The target is an Immunity protein 30 domain-containing protein from Pseudomonadota, or possibly one domain of it. Its binding site is mostly helical, with an acidic and partly nonpolar stretch next to a region rich in basic residues. An 80-residue minibinder meets this surface through its second and third helices and the loop that follows. All structures and effects described here are predictions, with no binding measurements behind them.

Target sequence: MKQGCLEDLLRVRQLGSPDDVAVFDGVLESLGSEVLSKGDLVDLLSVFIDRTRNEEVMYGLLHLIEASDINLVVSALMQAAPTMKIVASEWLDTFIYRLLNGDHSRGALIDHLTQSEGAPGGVEIVSRLAAMKDDASEKIRERVSFVLLKLS

Starting binder sequence: MSRSRRRRAQAVLLRLVRRLFRGEIGAFEFHRRSRRRYLAAVGDDPRDRAAGRRRLARLFAFLARTDHTQEEAEEFVRRL

The predicted pose of the binder on its target:
């Protein structure tokens, strides 16, 4: 990842002004042509916070991360999850929903959780999946139950 | 905001949603174009733009939560 990008994103992530939004968008655009490592994805995940001024802008960061190989995305999310649960729990849940929505991504999630061996990020994601068994959406409840069954 | 302007702004989102679901653009490009083109169609009034950004946030959250059909996504846009 280009030097200074993470620092700029962290500095403006409250998205409180049009200038902050312009900086954030500019960094995302510059990163859109890069091949990102797992470490880059973990760093980018650390930028998420719940309840920014301009939430719609944060979805650009979500889509930038999701453009990477699915195994890198899941691996990075598992590494970042213990921190995200503190400051970005709604975004952590959003990423989990996104992984559940596709057959391929759901399979990658199962594979990584099966191999996690009790690591804190895996434990956290399983805990959040367990809470999602009460989700209002039947589709989400069914997919969550399927994943949890595969882990047992 | 005038009815004419609201309808033109809505048409922008409908066209982009259709392109997304047809696979013509990816999620990142859909997000970028929606924010750029929809807010341009909404106009320059700060209150209208703020409401437009909130509508975009609702749309993006709706699409992110689960896999919808194209018809469901278009209906959601029409109700924004």
């Amino acid at each position: 990842m280009k030097q200074g990008c993470l620092e700029d994103l962290l500095r403006v992530r409250q998205l409180g002004s049009p200038d902050d939004v312009a900086v954030f968008d500019g960094v995302l655009e510059s990163l859109g042509s890069e091949v990102l490592s797992k470490g880059d994805l973990v760093d980018l995940l650390s930028v998420f916070i719940d309840r920014t001024r301009n939430e719609e802008v944060m979805y650009g960061l979500l889509h930038l991360i999701e453009a990477s190989d699915i195994n890198l995305v899941v691996s990075a999310l598992m590494q970042a999850a213990p921190t995200m649960k503190i400051v970005a729990s709604e975004w952590l849940d959003t990423f989990i929903y996104r992984l559940l929505n596709g057959d391929h991504s759901r399979g990658a999630l199962i594979d990584h959780l099966t191999q996690s061996e009790g690591a804190p990020g895996g434990v956290e994601i399983v805990s959040r999946l367990a809470a999602m068994k009460d989700d209002a959406s039947e589709k989400i409840r069914e997919r969550v139950s399927f994943v949890l069954l595969k882990l047992s | 905001m005038s009815r004419s302007r609201r309808r033109r702004a809505q048409a922008v989102l409908l066209r982009l949603v259709r392109r997304l679901f047809r696979g013509e653009i990816g999620a990142f490009e859909f997000h970028r174009r929606s924010r750029r083109r929809y807010l341009a169609a909404v106009g320059d009034d700060p209150r209208d733009r703020a409401a437009g950004r909130r509508r975009l946030a609702r749309l993006f959250a709706f699409l992110a939560r689960t896999d919808h059909t194209q018809e469901e996504a278009e209906e959601f846009v029409r109700r924004l």

Each step makes substitutions in the binder and is compared with the baseline, the best design up to that point.

## Step 1: Arg35Tyr

The Arg35Tyr variant is predicted to bind far less tightly than the baseline. Binder Arg35, in helix 2, forms a salt bridge with target Asp25 and lies against target Glu56 and Val57. Tyrosine offers this acidic patch a rigid ring and no charge, a likely mismatch, although the variant yields no reliable bound arrangement to inspect.

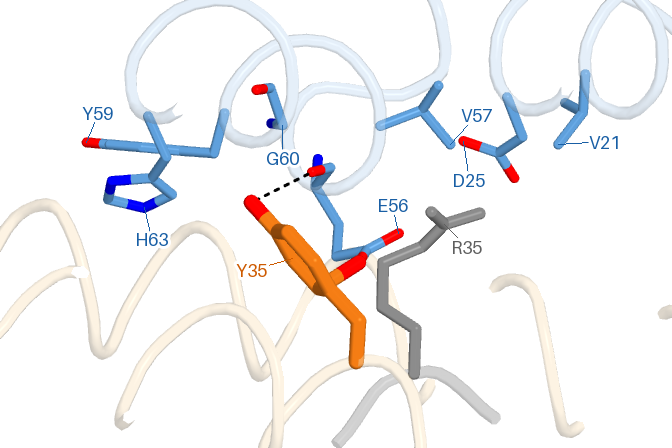
Arg35Tyr near target Asp25, Glu56 and Val57, with the old side chain gray, the new one orange and target residues blue. The close-ups each come from a single predicted structure, whose polar contacts are dashed; the discussion ignores those that don't recur across predictions.

## Step 2: Ala64Asp

Introducing Ala64Asp sharply decreases the predicted affinity. Binder Ala64, in helix 3, hydrogen-bonds through its backbone to target Asn101. Aspartate instead forms a salt bridge with target Arg98, and the binder docks differently. The original arrangement may leave too little room for a larger side chain.

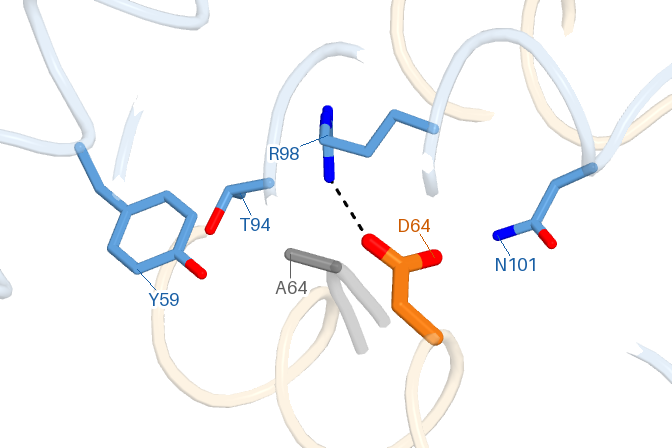
Ala64Asp with target Tyr59, Thr94, Arg98 and Asn101.

## Step 3: Leu56Asn + Asp67Asn

With Leu56Asn + Asp67Asn, the modelled association deteriorates. In helix 3, binder Asn56 keeps the leucine's packing against target Glu56 and adds a hydrogen bond. In the loop, Asn67 retains the backbone bond to target Lys139 and touches target Asn101, but the salt bridges to Lys139 and Arg143 give way to a hydrogen bond with Arg143. Losing charge beside these basic residues is a plausible cost, although contacts also shift elsewhere and neither substitution is isolated.

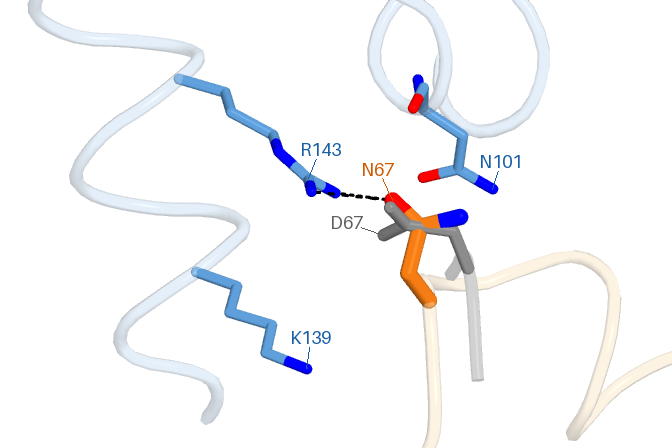
Asp67Asn with target Asn101, Lys139 and Arg143.

## Step 4: Arg53Gln + Ala61Gly

The Arg53Gln + Ala61Gly variant is predicted to bind more tightly and becomes the baseline. Both positions lie in binder helix 3. Gln53, like the arginine, hydrogen-bonds to target Asn54 and rests on target Glu56, while residue 61 only grazes target Tyr59 before and after. Binder Arg65 loses its packing on target Ile140. These contacts do not explain the gain.

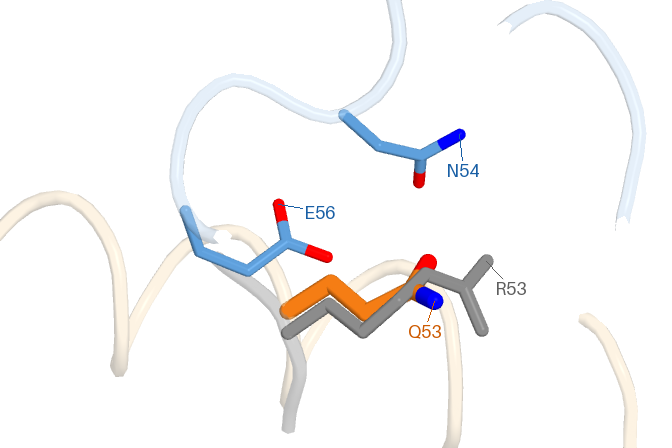
Arg53Gln with target Asn54 and Glu56.

## Step 5: Arg35Ala + Gln53His

Introducing Arg35Ala + Gln53His lowers the computed affinity. Binder His53 packs against and hydrogen-bonds to both Asn54 and Glu56 of the target, extending the glutamine's contacts. Ala35, however, makes no lasting contact, so the salt bridge to target Asp25 disappears. Together with step 1, this suggests a need for positive charge at position 35, though the histidine may also contribute.

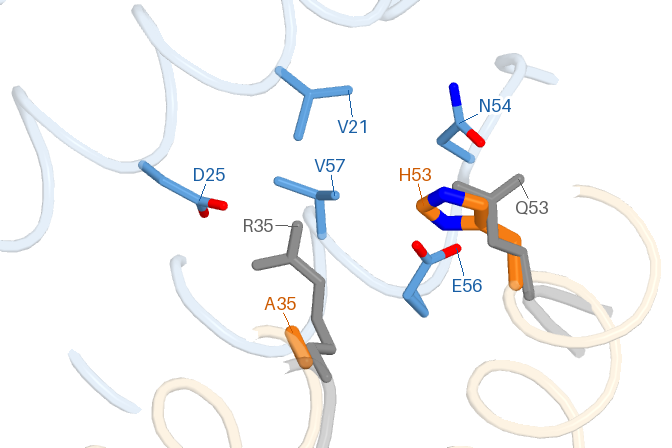
Arg35Ala + Gln53His with target Asp25, Asn54, Glu56 and Val57.

## Step 6: Leu63Val + Ala64Leu

With Leu63Val + Ala64Leu, the predicted association deteriorates severely, and no dependable docking emerges. In the baseline, binder Leu63 only brushes target Arg98, while the Ala64 backbone bonds to target Asn101. Leucine may crowd that close approach, and β-branched valine is less suited to a helix, but this pair cannot distinguish the two effects.

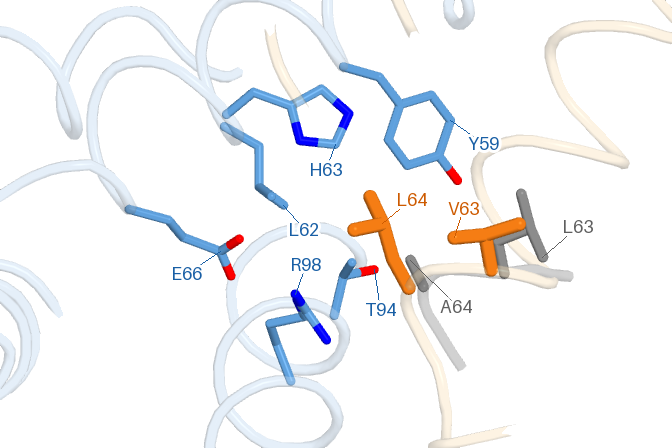
Leu63Val + Ala64Leu with target Tyr59, His63, Thr94 and Arg98.

## Step 7: Arg65Ala

The Arg65Ala variant is expected to bind less tightly than the baseline. Binder Arg65, near the end of helix 3, packs against and hydrogen-bonds to target Tyr97, and forms a salt bridge with target Asp135. Alanine comes only into marginal contact with target Tyr97, Asn101 and Ile140, apparently lacking both the reach and the charge.

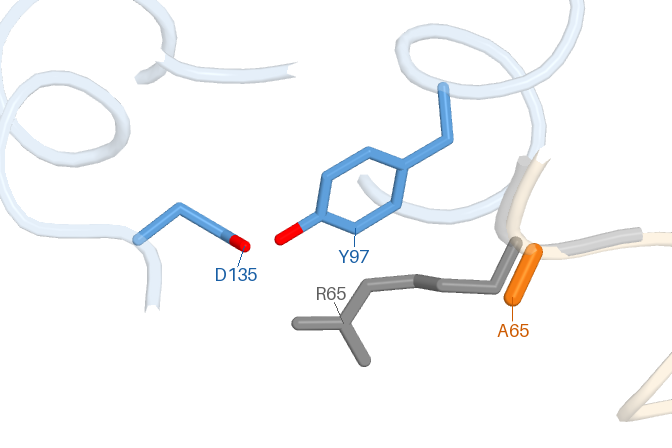
Arg65Ala with target Tyr97 and Asp135.

## Step 8: Arg65Met

Introducing Arg65Met also reduces the predicted affinity. Methionine preserves the packing on target Tyr97 but loses the hydrogen bond to it and the salt bridge to target Asp135. A new salt bridge between binder Arg36 and target Glu29 does not make up the difference. Arginine's charged tip therefore seems to matter beyond the length of its chain.

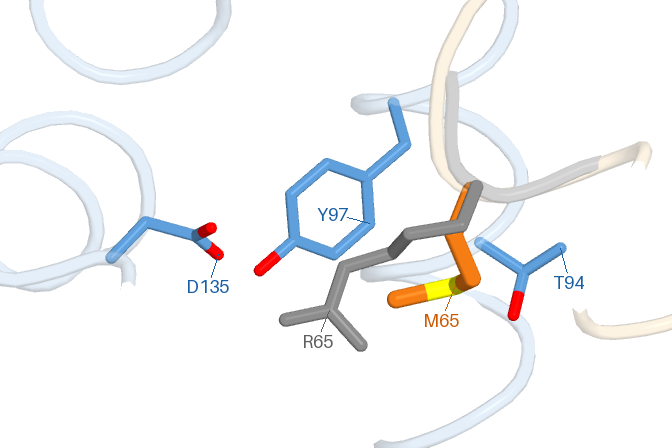
Arg65Met with target Thr94, Tyr97 and Asp135.

## Step 9: Phe28Met + Arg35Lys

With Phe28Met + Arg35Lys, the modelled association seems to hold, and the baseline is retained. In helix 2, binder Met28 keeps the phenylalanine's contacts with target His63 and Leu64 but not with target Leu28. Lys35 maintains the salt bridge to target Asp25 while giving up the packing on target Glu56 and Val57. Preserving nonpolar character at one position and charge at the other may be enough.

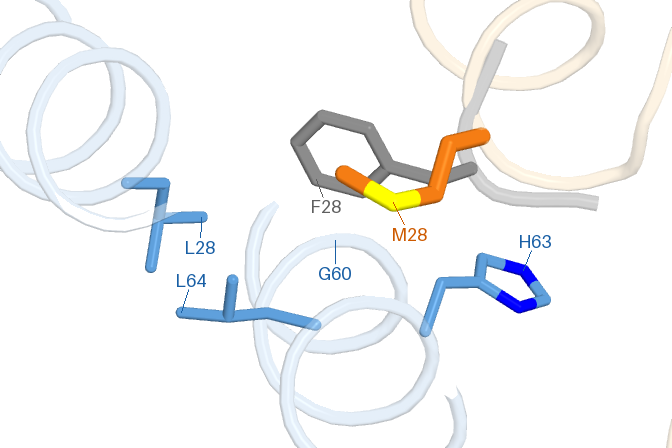
Phe28Met with target Leu28, Gly60, His63 and Leu64.

## Step 10: Phe60Met + Arg65Gln

The Phe60Met + Arg65Gln variant is predicted to bind much less tightly. Binder Phe60, in helix 3, lies across target Glu56 and Tyr59, whereas methionine reaches only Tyr59. Gln65 loses the arginine's bonds to target Tyr97 and Asp135 and scarcely meets the surface. Either loss could contribute.

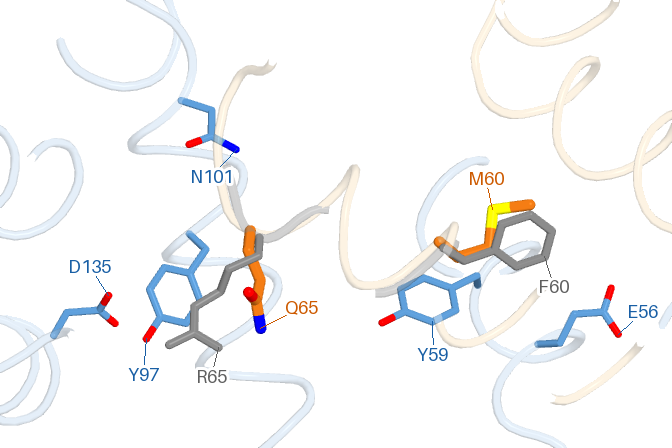
Phe60Met + Arg65Gln with target Glu56, Tyr59, Tyr97 and Asp135.

## Step 11: Phe60Gln

Introducing Phe60Gln greatly decreases the computed affinity. Glutamine stays against target Tyr59 and adds a hydrogen bond to target His63, but leaves target Glu56. Nearby, binder His31 loses its bond to the Glu56 backbone, and binder Arg35 its packing on target Val57. The broad aromatic ring probably seats this region in a way that a flexible polar chain cannot.

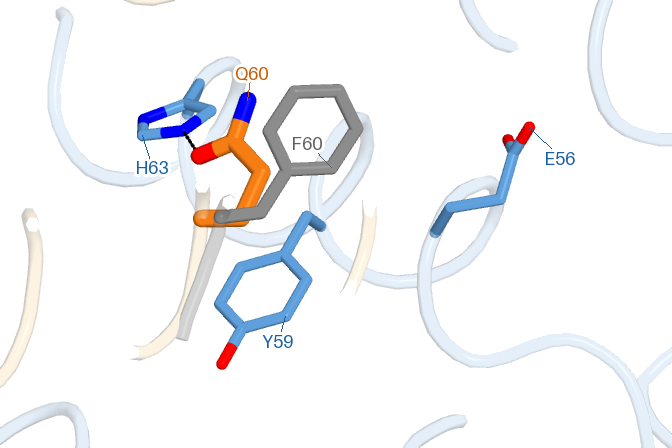
Phe60Gln with target Glu56, Tyr59 and His63.

## Step 12: Ala27Gly + Arg65Gln

With Ala27Gly + Arg65Gln, the predicted association deteriorates markedly. Binder Ala27, in helix 2, rests on target His63, and removing its methyl group nearly abolishes that contact. Gln65 again fails to replace the arginine's interactions with target Tyr97 and Asp135. Two separate parts of the interface thus lose contact, and their shares of the effect are unknown.

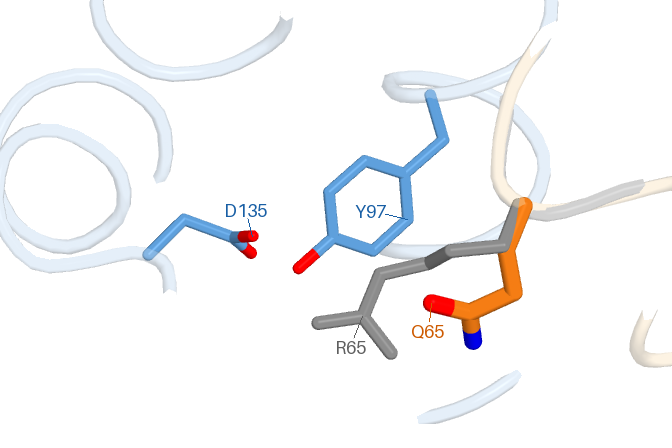
Arg65Gln with target Tyr97 and Asp135.

## Step 13: Ala27Ser + Arg65Phe

The Ala27Ser + Arg65Phe variant binds far less tightly in the prediction. Binder Ser27 keeps the contact with target His63. Phe65 packs against target Thr94 and Tyr97 but makes neither of the arginine's polar interactions, and binder Asp67 loses its backbone bond to target Lys139. As with methionine, nonpolar contact seems a poor replacement at position 65, although a cost from serine is not excluded.

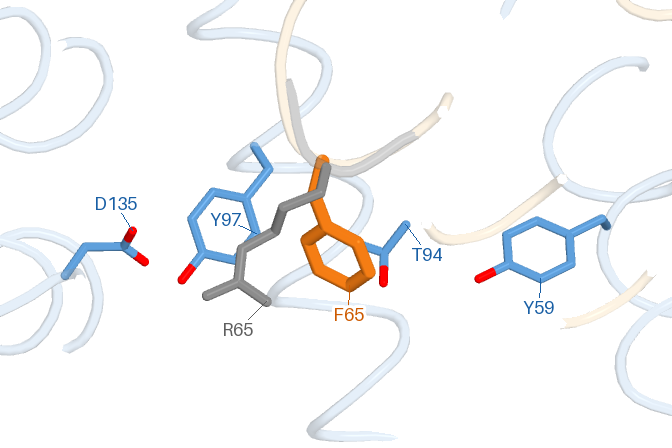
Arg65Phe with target Tyr59, Thr94, Tyr97 and Asp135.

## Step 14: Ala64Leu

Introducing Ala64Leu alone strongly decreases the predicted affinity. Leucine packs against target Tyr59 and Arg98, but the backbone hydrogen bond to target Asn101 is lost. Its bulk may hold helix 3 away from the surface. This substitution could by itself account for the decline in step 6.

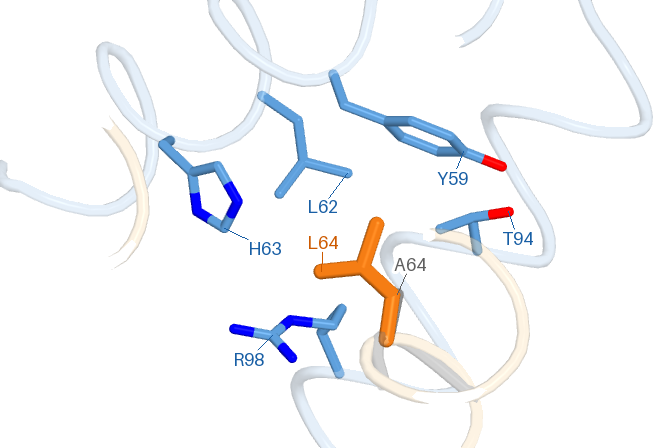
Ala64Leu with target Tyr59, His63, Thr94 and Arg98.

## Step 15: Leu56Ile + Leu63Ile

With Leu56Ile + Leu63Ile, the computed association weakens. Local contacts change little: binder residue 56 still lies on target Glu56, and residue 63 still skims target Arg98. In helix 2, however, binder Phe28 loses target Leu28 and Leu64, and binder His31 loses its bond to the target Glu56 backbone. The β-branched side chains may alter how the binder's helices sit together.

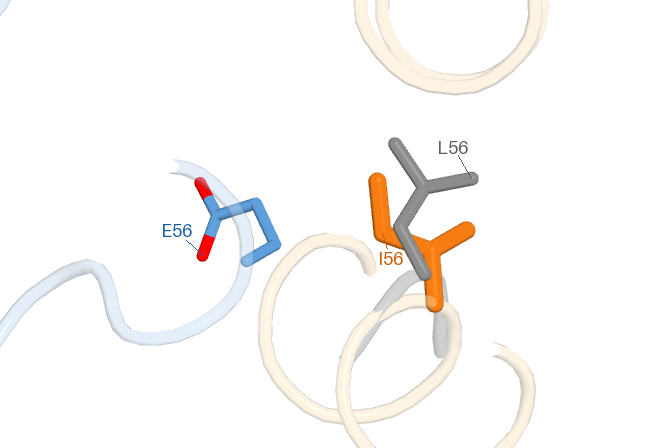
Leu56Ile with target Glu56.

## Step 16: Arg32Met

The Arg32Met variant is predicted to bind more tightly and becomes the baseline. Binder Arg32, in helix 2, has no persistent target contact, whereas methionine settles against target Asp25 and Glu29. This added packing probably outweighs the loss of the bond from binder His31 to the target Glu56 backbone. Acidic neighbours do not always call for a basic partner, since their carbon atoms also offer a packing surface.

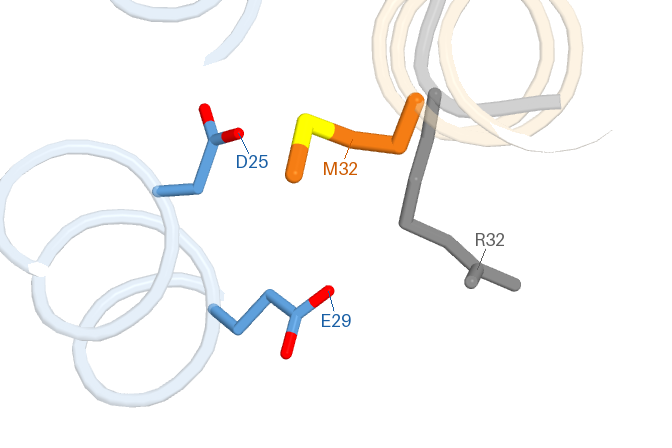
Arg32Met with target Asp25 and Glu29.

## Step 17: Leu56Arg + Ala64Gly

Introducing Leu56Arg + Ala64Gly substantially lowers the expected affinity. Binder Arg56 adds a salt bridge to its packing on target Glu56. Gly64 keeps the backbone bond to target Asn101 but loses the contact that alanine makes with target Tyr59 in this baseline. Helix 2 contacts also rearrange, with binder Met32 leaving target Asp25. Glycine may loosen helix 3, or arginine may disturb the fit; the two are not separated.

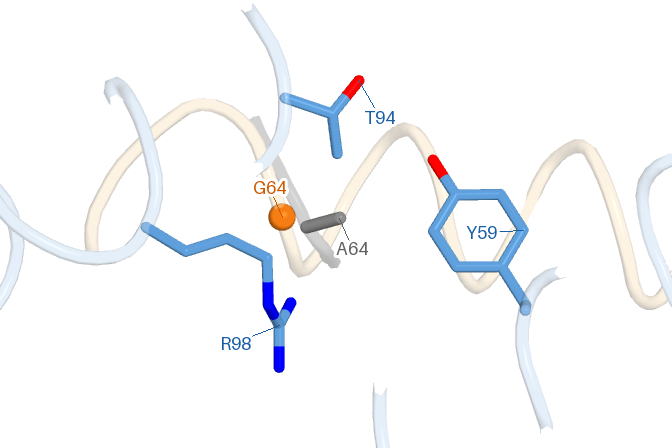
Ala64Gly with target Tyr59, Thr94 and Arg98.

## Step 18: Ala27Trp + Gln53Asn

With Ala27Trp + Gln53Asn, the predicted association improves, and the variant becomes the baseline. Binder Trp27 keeps the contact with target His63 and extends to target Arg98, while Asn53 rests on target Glu56 as the glutamine does. Binder Asp67 gains packing on target Asn101, although binder His31 leaves target His63 and binder Leu63 loses a backbone bond to target Arg98. Indole rings pack well against histidine and arginine, making tryptophan a plausible but unconfirmed source of the gain.

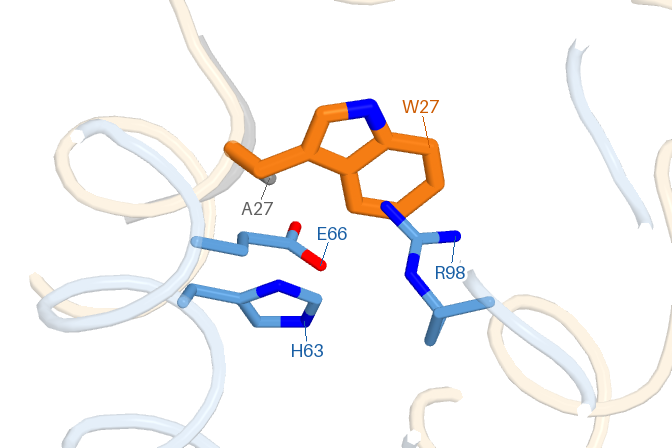
Ala27Trp with target His63, Glu66 and Arg98.

## Final design and the target's preferences

The best design is that of step 18, which differs from the start by Ala27Trp + Arg32Met + Arg53Asn + Ala61Gly. It is predicted to bind far more tightly than the starting binder, and its interface is modelled with confidence.

Final binder sequence: MSRSRRRRAQAVLLRLVRRLFRGEIGWFEFHMRSRRRYLAAVGDDPRDRAAGNRRLARLFGFLARTDHTQEEAEEFVRRL

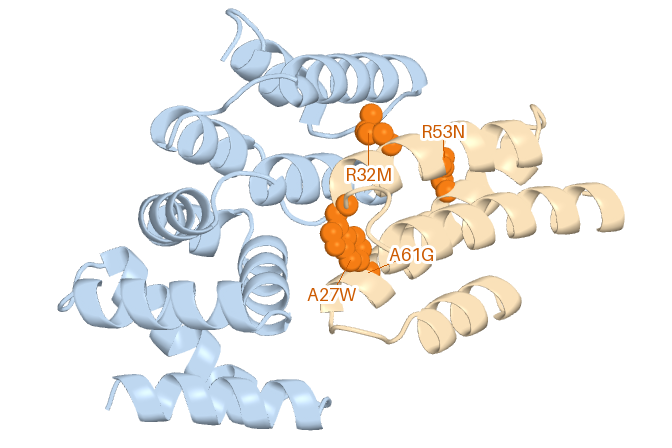
The final complex, with the target pale blue, the binder pale orange and side chains that differ from the start as orange spheres.

The predictions favor a packed centre flanked by complementary charges. At the centre, binder Phe60 covers target Glu56 and Tyr59, and binder His31, which is never varied, lies against target Val57, Tyr59 and Gly60. Binder position 28 suits a large nonpolar residue facing target His63 and Leu64. Further packing comes from methionine at position 32, against target Asp25 and Glu29, and probably from tryptophan at position 27, against target His63 and Arg98.

On the flanks, the predictions favor arginine or lysine at binder position 35 for target Asp25, arginine at 65 for target Tyr97 and Asp135, and probably aspartate at 67 for target Lys139 and Arg143. Position 53 accepts a neutral amide. Position 64 is best left as alanine, with its backbone bonded to target Asn101.

The changes to avoid are removing those flanking charges, enlarging residue 64 and replacing the ring at 60. No variant that alters binder Leu56 or Leu63 improves, though each carries a second substitution. A new salt bridge or hydrogen bond is not enough to raise predicted affinity when it comes at the expense of the existing fit.